# Side-chain preferences of a minibinder against a DUF4178 protein

An aspartate at the head of three consecutive acidic strand residues marked the binding site on the target, a DUF4178 domain-containing protein from Flavobacteriaceae. A helical minibinder of 65 residues faced this site, mainly through helices 1 and 4. All structures and judgements of binding below were predicted, and none was measured.

Target sequence: MGFFDLFKNNKEKEEKHYDPTNIKITDLEKGYLLDYDLETWTVTKMSEYDWGNNFFTREFTIESKGKKRFLHIEDDDELIITLSEELKYRKLGTTVTTYIENNGKPPKEISYQDITYYLDEEASGYYRNVEAENWEELISFDYLNEDENKCLTIEQWDENDFEASVGKTLKTFEISNILPSYNE

Starting binder: MAELLKFMRKQIRELRAEGLPGISVEDFLSRFERAAREAGFTLAEIEALRQSSRARREIASATRQ

In silico complex, binder last:
Amino acid sequence: MGFFDLFKNNKEKEEKHYDPTNIKITDLEKGYLLDYDLETWTVTKMSEYDWGNNFFTREFTIESKGKKRFLHIEDDDELIITLSEELKYRKLGTTVTTYIENNGKPPKEISYQDITYYLDEEASGYYRNVEAENWEELISFDYLNEDENKCLTIEQWDENDFEASVGKTLKTFEISNILPSYNE
Amino acid sequence: MAELLKFMRKQIRELRAEGLPGISVEDFLSRFERAAREAGFTLAEIEALRQSSRARREIASATRQ
């Protein structure tokens, strides 16, 4: 075993682990780092949605300094990136929550913080943390504002179990410096 | 395609505001294609939207109610 064989082998491993130009947002995994909004975020969870008809989307939970965000990736006809955060259900306001109680589903328009959100898509599907064994059924109600740069989502997990989030669409360049797990 | 999708979503919001129940996918597509051509979108752009999985899902969601 020659000296150059040891050097060559170490160089190849270092290049593979430290070549961020080859890591795309579609290649994210739990434990990866990424830069967004002048902060470094850690991917703490990877989840998958099955919407039927071979249509799957992925969601990454990212965390920085006690902040938590959800990075949703739809890679179908085109790449669509959505960054969102939890909106506690009661924060939707009594107009919305009373409508849901009376009708069993959200209204077609929601006003939140002086922004009107229009229902874009209603879809049934299944969700799974990729480390879990079982899928959970949900219905997702996806809303967009008029300019289509902001979004609101209501997810129904059971008859009386609703979760909400608010977010925005991102351009690919807004996520940068994707680095794999550096600690094995 | 982004501009045509935005235009389509405006047509859906107008349809909902008119209160037209039970419109078929075909009736919506016919109305949408006429409006899109009047707005200056090309036939090629409209055909590309017809092949879009995202557009198909949004139309199906809009016409189901």
């Amino acid at each position: 075993m020659g000296f150059f064989d040891l050097f060559k082998n170490n160089k190849e491993k270092e290049e593979k682990h430290y070549d961020p130009t080859n890591i795309k947002i579609t290649d994210l995994e739990k434990g990866y780092l990424l830069d967004y909004d002048l902060e470094t975020w850690t991917v703490t969870k990877m989840s998958e949605y099955d919407w039927g008809n071979n249509f799957f989307t992925r969601e990454f939970t990212i965390e920085s300094k006690g902040k938590k965000r959800f990075l949703h990736i739809e890679d179908d006809d085109e790449l669509i990136i959505t960054l969102s955060e939890e909106l506690k259900y009661r924060k939707l306001g009594t107009t919305v929550t009373t409508y849901i109680e009376n009708n069993g589903k959200p209204p077609k328009e929601i006003s939140y913080q002086d922004i009107t959100y229009y229902l874009d898509e209603e879809a049934s599907g299944y969700y799974r943390n990729v480390e879990a064994e079982n899928w959970e059924e949900l219905i997702s109600f996806d809303y967009l504002n008029e300019d289509e740069n902001k979004c609101l989502t209501i997810e129904q997990w059971d008859e009386n179990d609703f979760e909400a989030s608010v977010g925005k669409t991102l351009k690919t360049f807004e996520i940068s410096n994707i680095l794999p797990s550096y600690n094995e | 395609m982004a501009e045509l999708l935005k235009f389509m979503r405006k047509q859906i919001r107008e349809l909902r505001a008119e209160g037209l129940p039970g419109i078929s996918v075909e009736d919506f597509l016919s109305r949408f294609e006429r409006a899109a051509r009047e707005a200056g979108f090309t036939l090629a752009e409209i055909e590309a939207l017809r092949q879009s999985s995202r557009a198909r899902r949004e139309i199906a969601s809009a016409t189901r109610q």

The aspartate, target D120, lay between the binder's R9 and R54. Each variant made one edit to the binder and was compared with the parent, the best design up to that point.

## 1. S61->R

Binder S61, on helix 4, hydrogen-bonded to the backbone of target E122. Arginine here was predicted to bind worse, and the parent was kept. The complex could not be modelled reliably, although the longer side chain may have been hard to fit against the strand.

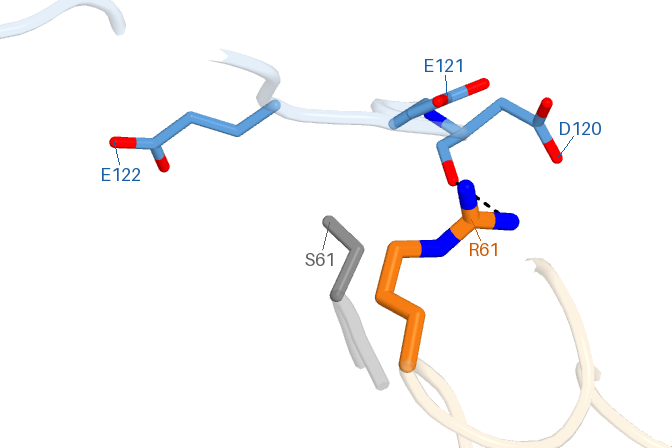
S61->R beside target D120, E121 and E122, with the old side chain gray, the new one orange and target residues blue. Dashes in these pictures mark polar contacts in a single prediction; the text counts only contacts that most of the models share.

## 2. R54->K

On helix 4, R54 touched target I80, formed a salt bridge with D120 and hydrogen-bonded through its backbone to D77. Lysine was expected to enhance affinity and was carried forward. It lost the D77 bond but paired with both D120 and E121, while binder S61 gained contact with E121. The compact ammonium group perhaps fitted better between the carboxylates.

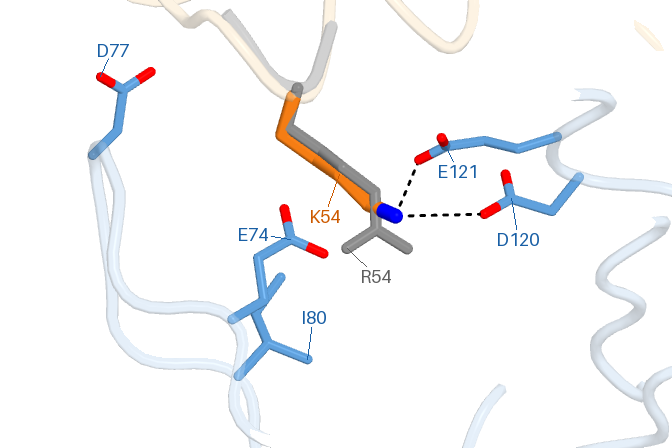
R54->K with target E74, D77, I80, D120 and E121.

## 3. E58->Q

E58, also on helix 4, lay against the like charges of target D120 and E121. The glutamine variant was predicted to bind worse and was set aside. Its placement was uncertain, leaving the cause unclear, but removing the charge was evidently not enough.

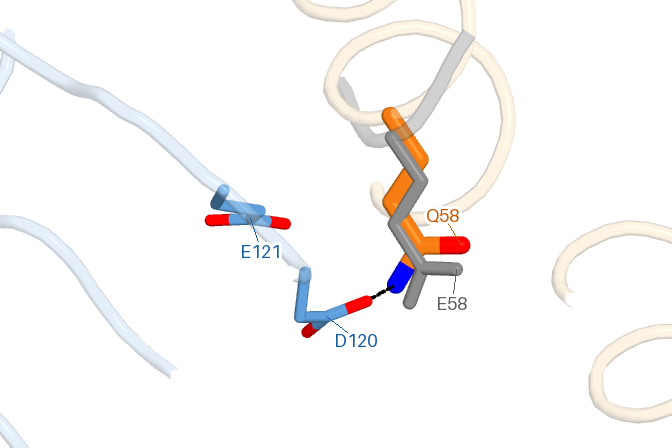
E58->Q beside target D120 and E121.

## 4. R16->L

R16, on helix 1, rested against the positively charged target K108 and hydrogen-bonded to the L119 backbone. Leucine was expected to reduce affinity, so arginine stayed. No dependable complex emerged. Leucine's side chain cannot donate that hydrogen bond, a loss that may have outweighed any relief of repulsion.

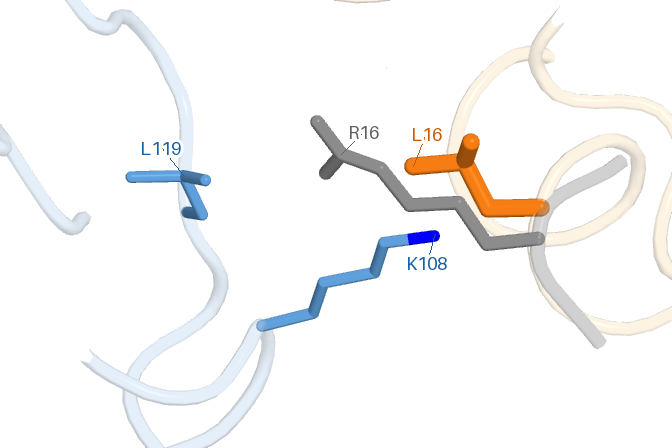
R16->L with target K108 and L119.

## 5. K6->I

Early in helix 1, K6 leaned on E148 in a target loop. With isoleucine, the design was predicted to bind far worse and was dropped. Its binding mode was unresolved. A β-branched hydrophobic residue may have suited neither the helix nor the acidic loop.

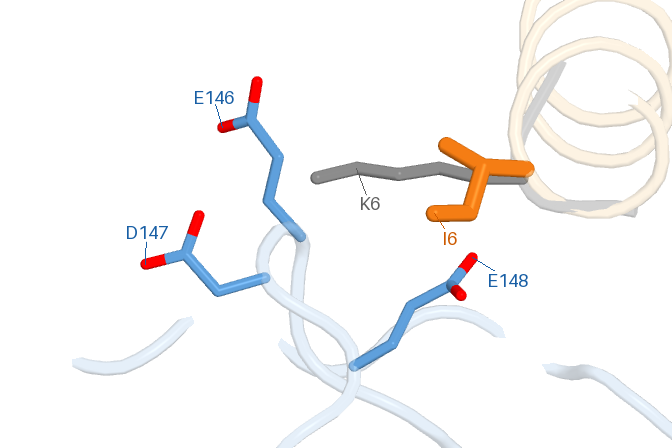
K6->I laid onto the parent's pose, near target E146, D147 and E148.

## 6. K6->V

Valine offered a smaller replacement for the same lysine against target E148. It was expected to reduce affinity sharply, and K6 was retained. Again the binder could not be placed with confidence, consistent with a difficulty shared by both β-branched residues.

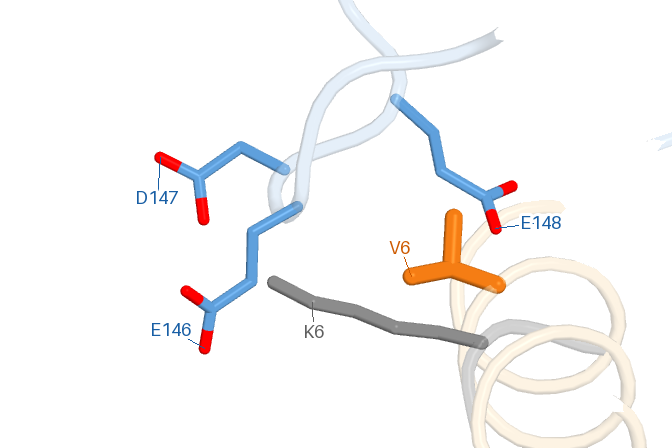
K6->V near target E146, D147 and E148.

## 7. S52->T

S52, in the loop before helix 4, hydrogen-bonded to target D77. The threonine variant was predicted to bind better and became the parent. Packing against D77 replaced the hydrogen bond. Binder K54 also left target I80, gained a salt bridge with E74 and recovered the backbone bond to D77, suggesting that the added methyl group helped reseat the start of the helix.

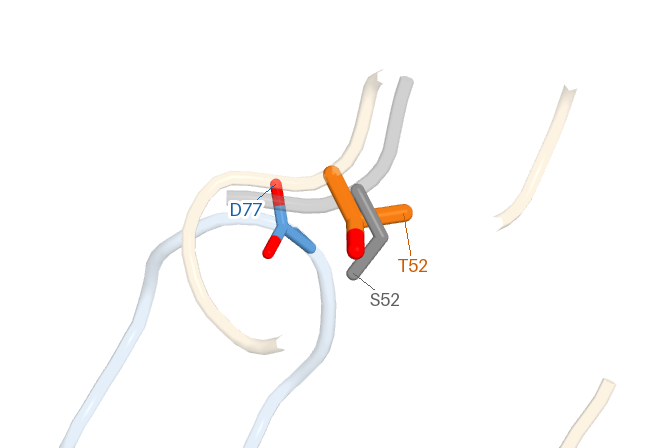
S52->T beside target D77.

## 8. R13->F

R13, on helix 1, lay against target Y118. Phenylalanine was predicted to bind much worse and was not adopted. With no trustworthy geometry, the reason remained open, though a second aromatic ring apparently could not substitute for arginine.

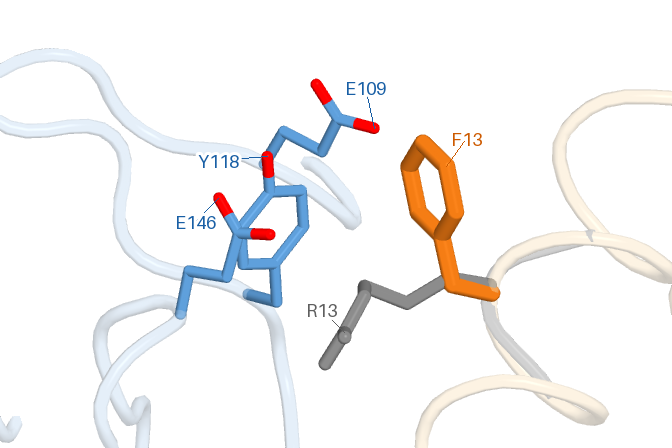
R13->F laid onto the parent's pose, with target E109, Y118 and E146.

## 9. E58->L

The parent still held E58 against the acidic target pair D120 and E121. Leucine was expected to enhance affinity, and the edit was kept. L58 contacted D120, which lost its salt bridge to binder K54. Since glutamine had not helped in an earlier parent, the benefit probably involved nonpolar packing as well as charge removal.

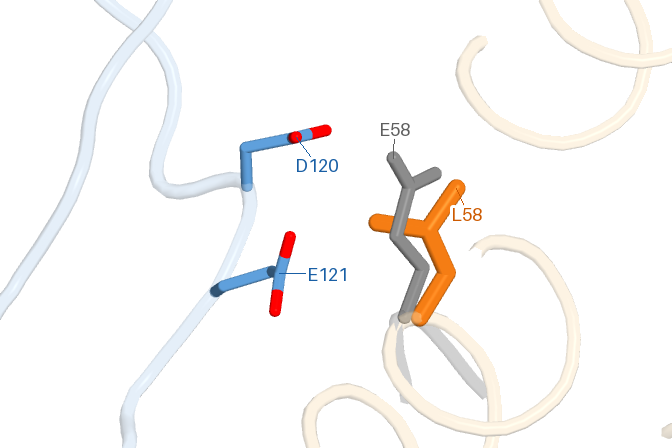
E58->L with target D120 and E121.

## 10. L58->F

Phenylalanine replaced the leucine resting on target D120. This variant was predicted to bind worse, leaving the parent in place. F58 still touched D120, the K54 salt bridge to D120 returned, and the backbone of binder R64 bonded to target K108. However, binder R9, R16 and K54 lost their respective contacts with target L144, L119 and E74, as though the bulky ring had shifted the interface.

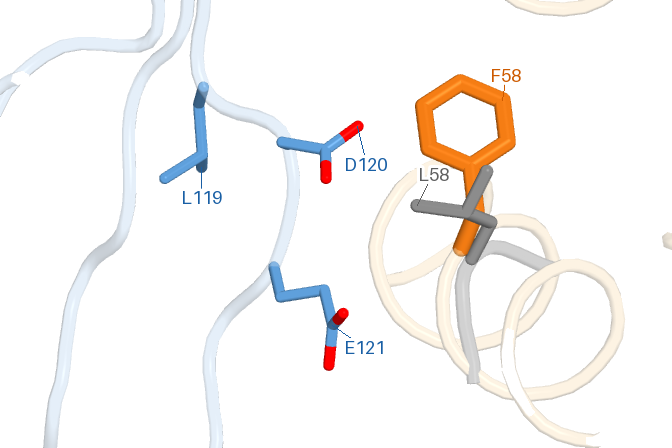
L58->F beside target L119, D120 and E121.

## 11. R13->S

Serine shortened the side chain that reached target Y118. The edit was expected to reduce affinity greatly and was discarded. S13 made no persistent contact with the target, and binder K54 exchanged target E74 for D120. Together with the phenylalanine result, this suggested that Y118 favored a long cationic partner, possibly through a cation–π interaction.

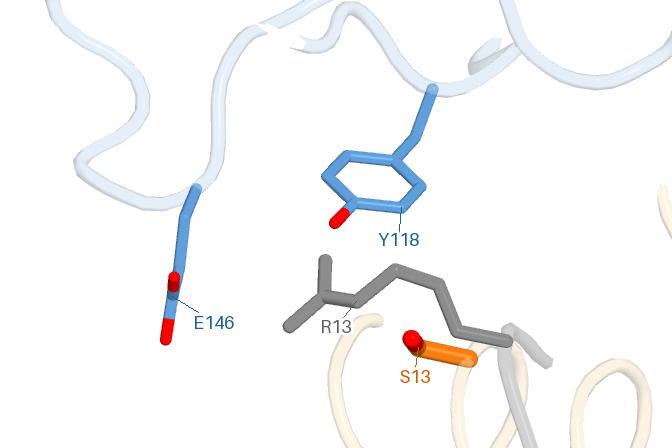
R13->S with target Y118 and E146.

## 12. L58->I

L58, whose only target contact was D120, was exchanged for its isomer. The isoleucine variant was predicted to bind better and took over as parent. I58 touched both D120 and E121, although binder R57 lost its packing against E121. Branching nearer the backbone may have covered the strand better without an aromatic ring's bulk.

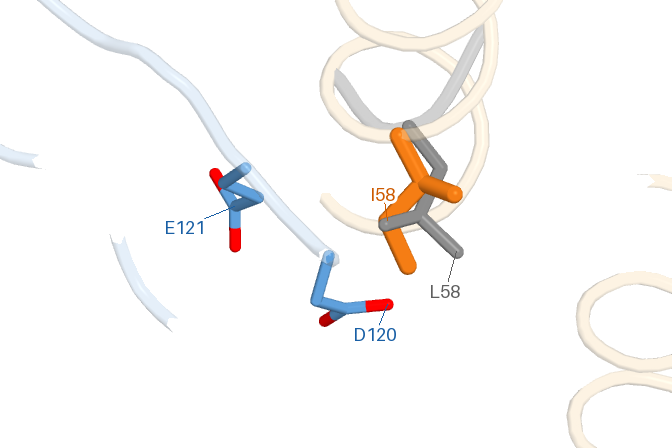
L58->I beside target D120 and E121.

## 13. S61->E

In this parent, S61 touched target E121 and bonded to the E122 backbone. Glutamate was expected to reduce affinity and was not kept. It formed a salt bridge with target K108 and contacted L119, D120 and E121, but lost the backbone bond and approached the charge of E122. Among other shifts, binder R16 left K108 and binder R64 neared the like-charged target K105. These costs plausibly outweighed the added contacts.

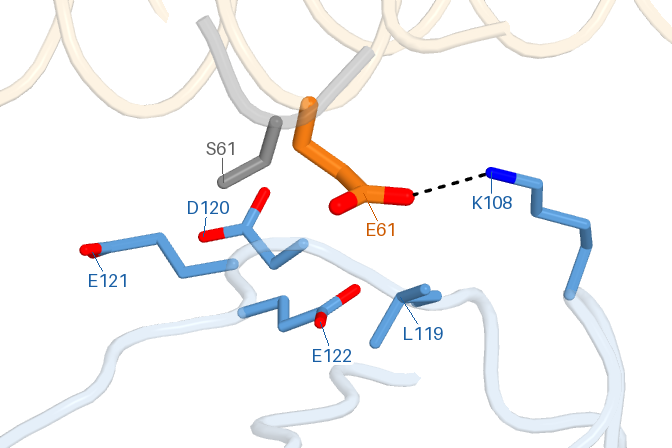
S61->E with target K108, L119, D120, E121 and E122.

## 14. S61->H

Histidine placed a ring where serine had met target E121 and the E122 backbone. The design was predicted to bind far worse, so serine remained. H61 lay against target L119 and E121 without the hydrogen bond, and binder R16 again lost contact with target K108. The ring probably crowded a close approach to the strand.

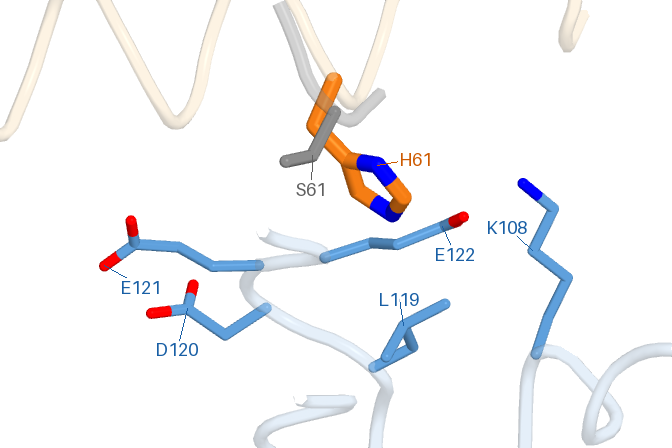
S61->H with target K108, L119, D120, E121 and E122.

## 15. K6->E

This edit reversed the charge of the lysine beside target E148. It was expected to reduce affinity, and the parent stood. E6 preserved the contact but brought two carboxylates together, making repulsion a likely cause.

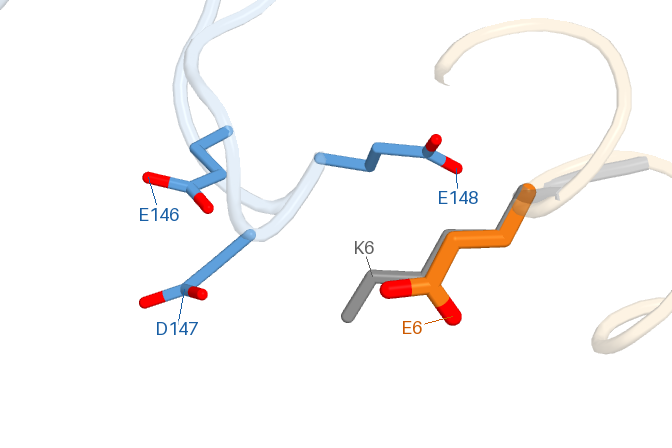
K6->E near target E146, D147 and E148.

## 16. S61->Y

Tyrosine offered a hydroxyl on a much larger frame than the serine bonded to target E122. It was predicted to bind much worse and was set aside. Y61 touched target L119 and E122, but the backbone bond disappeared, as did the contact between binder R16 and target K108. All the replacements at this position were consistent with a need for a small hydrogen-bonding residue.

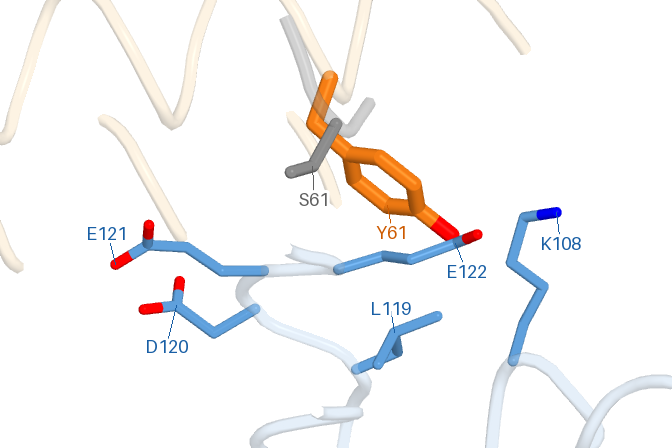
S61->Y with target K108, L119, D120, E121 and E122.

## 17. S53->R

At the start of helix 4, S53 hydrogen-bonded to target D76 and, through its backbone, to D77. Arginine left predicted affinity about unchanged and was not carried forward. It kept the D77 bond, formed a salt bridge with D76 and bonded to the backbone of target N53. The cost of ordering a flexible side chain may have offset these interactions.

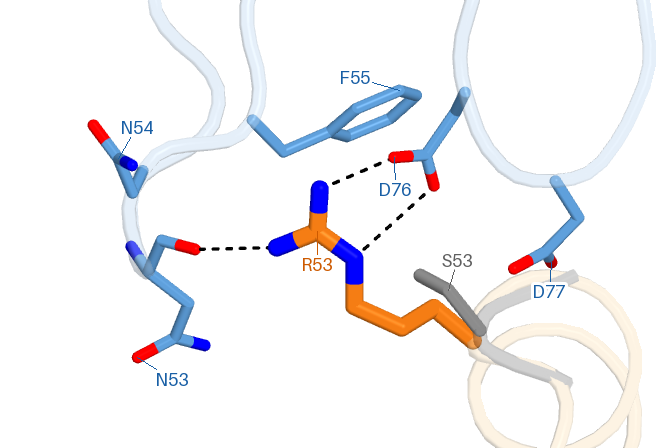
S53->R with target N53, N54, F55, D76 and D77.

## 18. K6->P

Proline replaced the helix 1 lysine that contacted target E148. The variant was predicted to bind about as well as the parent, which was retained. P6 still touched E148, and binder K54 regained contact with target I80. Positive charge therefore seemed dispensable here. The contacts did not explain why proline, usually disruptive in helices, was tolerated when isoleucine and valine had not been in an earlier parent.

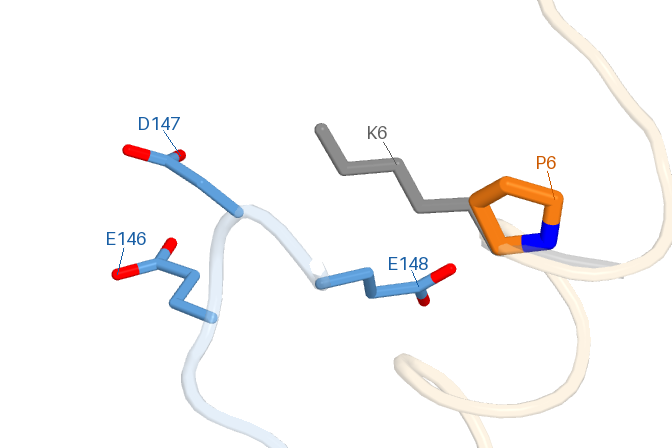
K6->P near target E146, D147 and E148.

## The final design and the target's preferences

The best design was variant 12, which carried S52->T/R54->K/E58->I and was predicted to bind far better than the starting binder.

Final binder: MAELLKFMRKQIRELRAEGLPGISVEDFLSRFERAAREAGFTLAEIEALRQTSKARRIIASATRQ

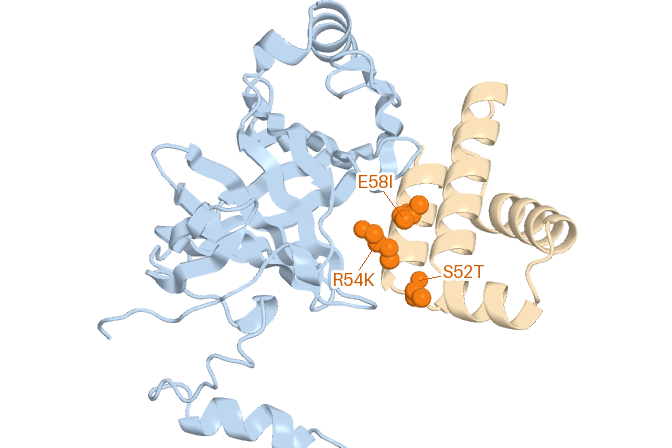
The final complex, with the target pale blue, the binder pale orange and the side chains changed by S52->T/R54->K/E58->I as orange spheres.

The predictions favored a binder that met this acidic surface with basic residues and closely fitting neutral ones. On helix 4, they preferred lysine at 54, paired with target E74 and E121, and a medium-sized aliphatic residue at 58, best of all isoleucine, against D120 and E121. Serine suited position 61 beside the target E122 backbone, and threonine suited loop position 52 against D77. On helix 1, they favored arginine at 13 against target Y118 and at 16 for the L119 backbone.

Binder R9 formed salt bridges with target D120 and E148, R57 with E74, D76 and E121, and R64 with E122, but these arginines were never edited, so their importance was inferred from contacts alone. Binder position 53 accepted serine or arginine, and position 6 lysine or proline. The predictions argued against larger residues at 61, against glutamate, glutamine or phenylalanine at 58, against isoleucine, valine or glutamate at 6, and against giving up the arginines at 13 and 16.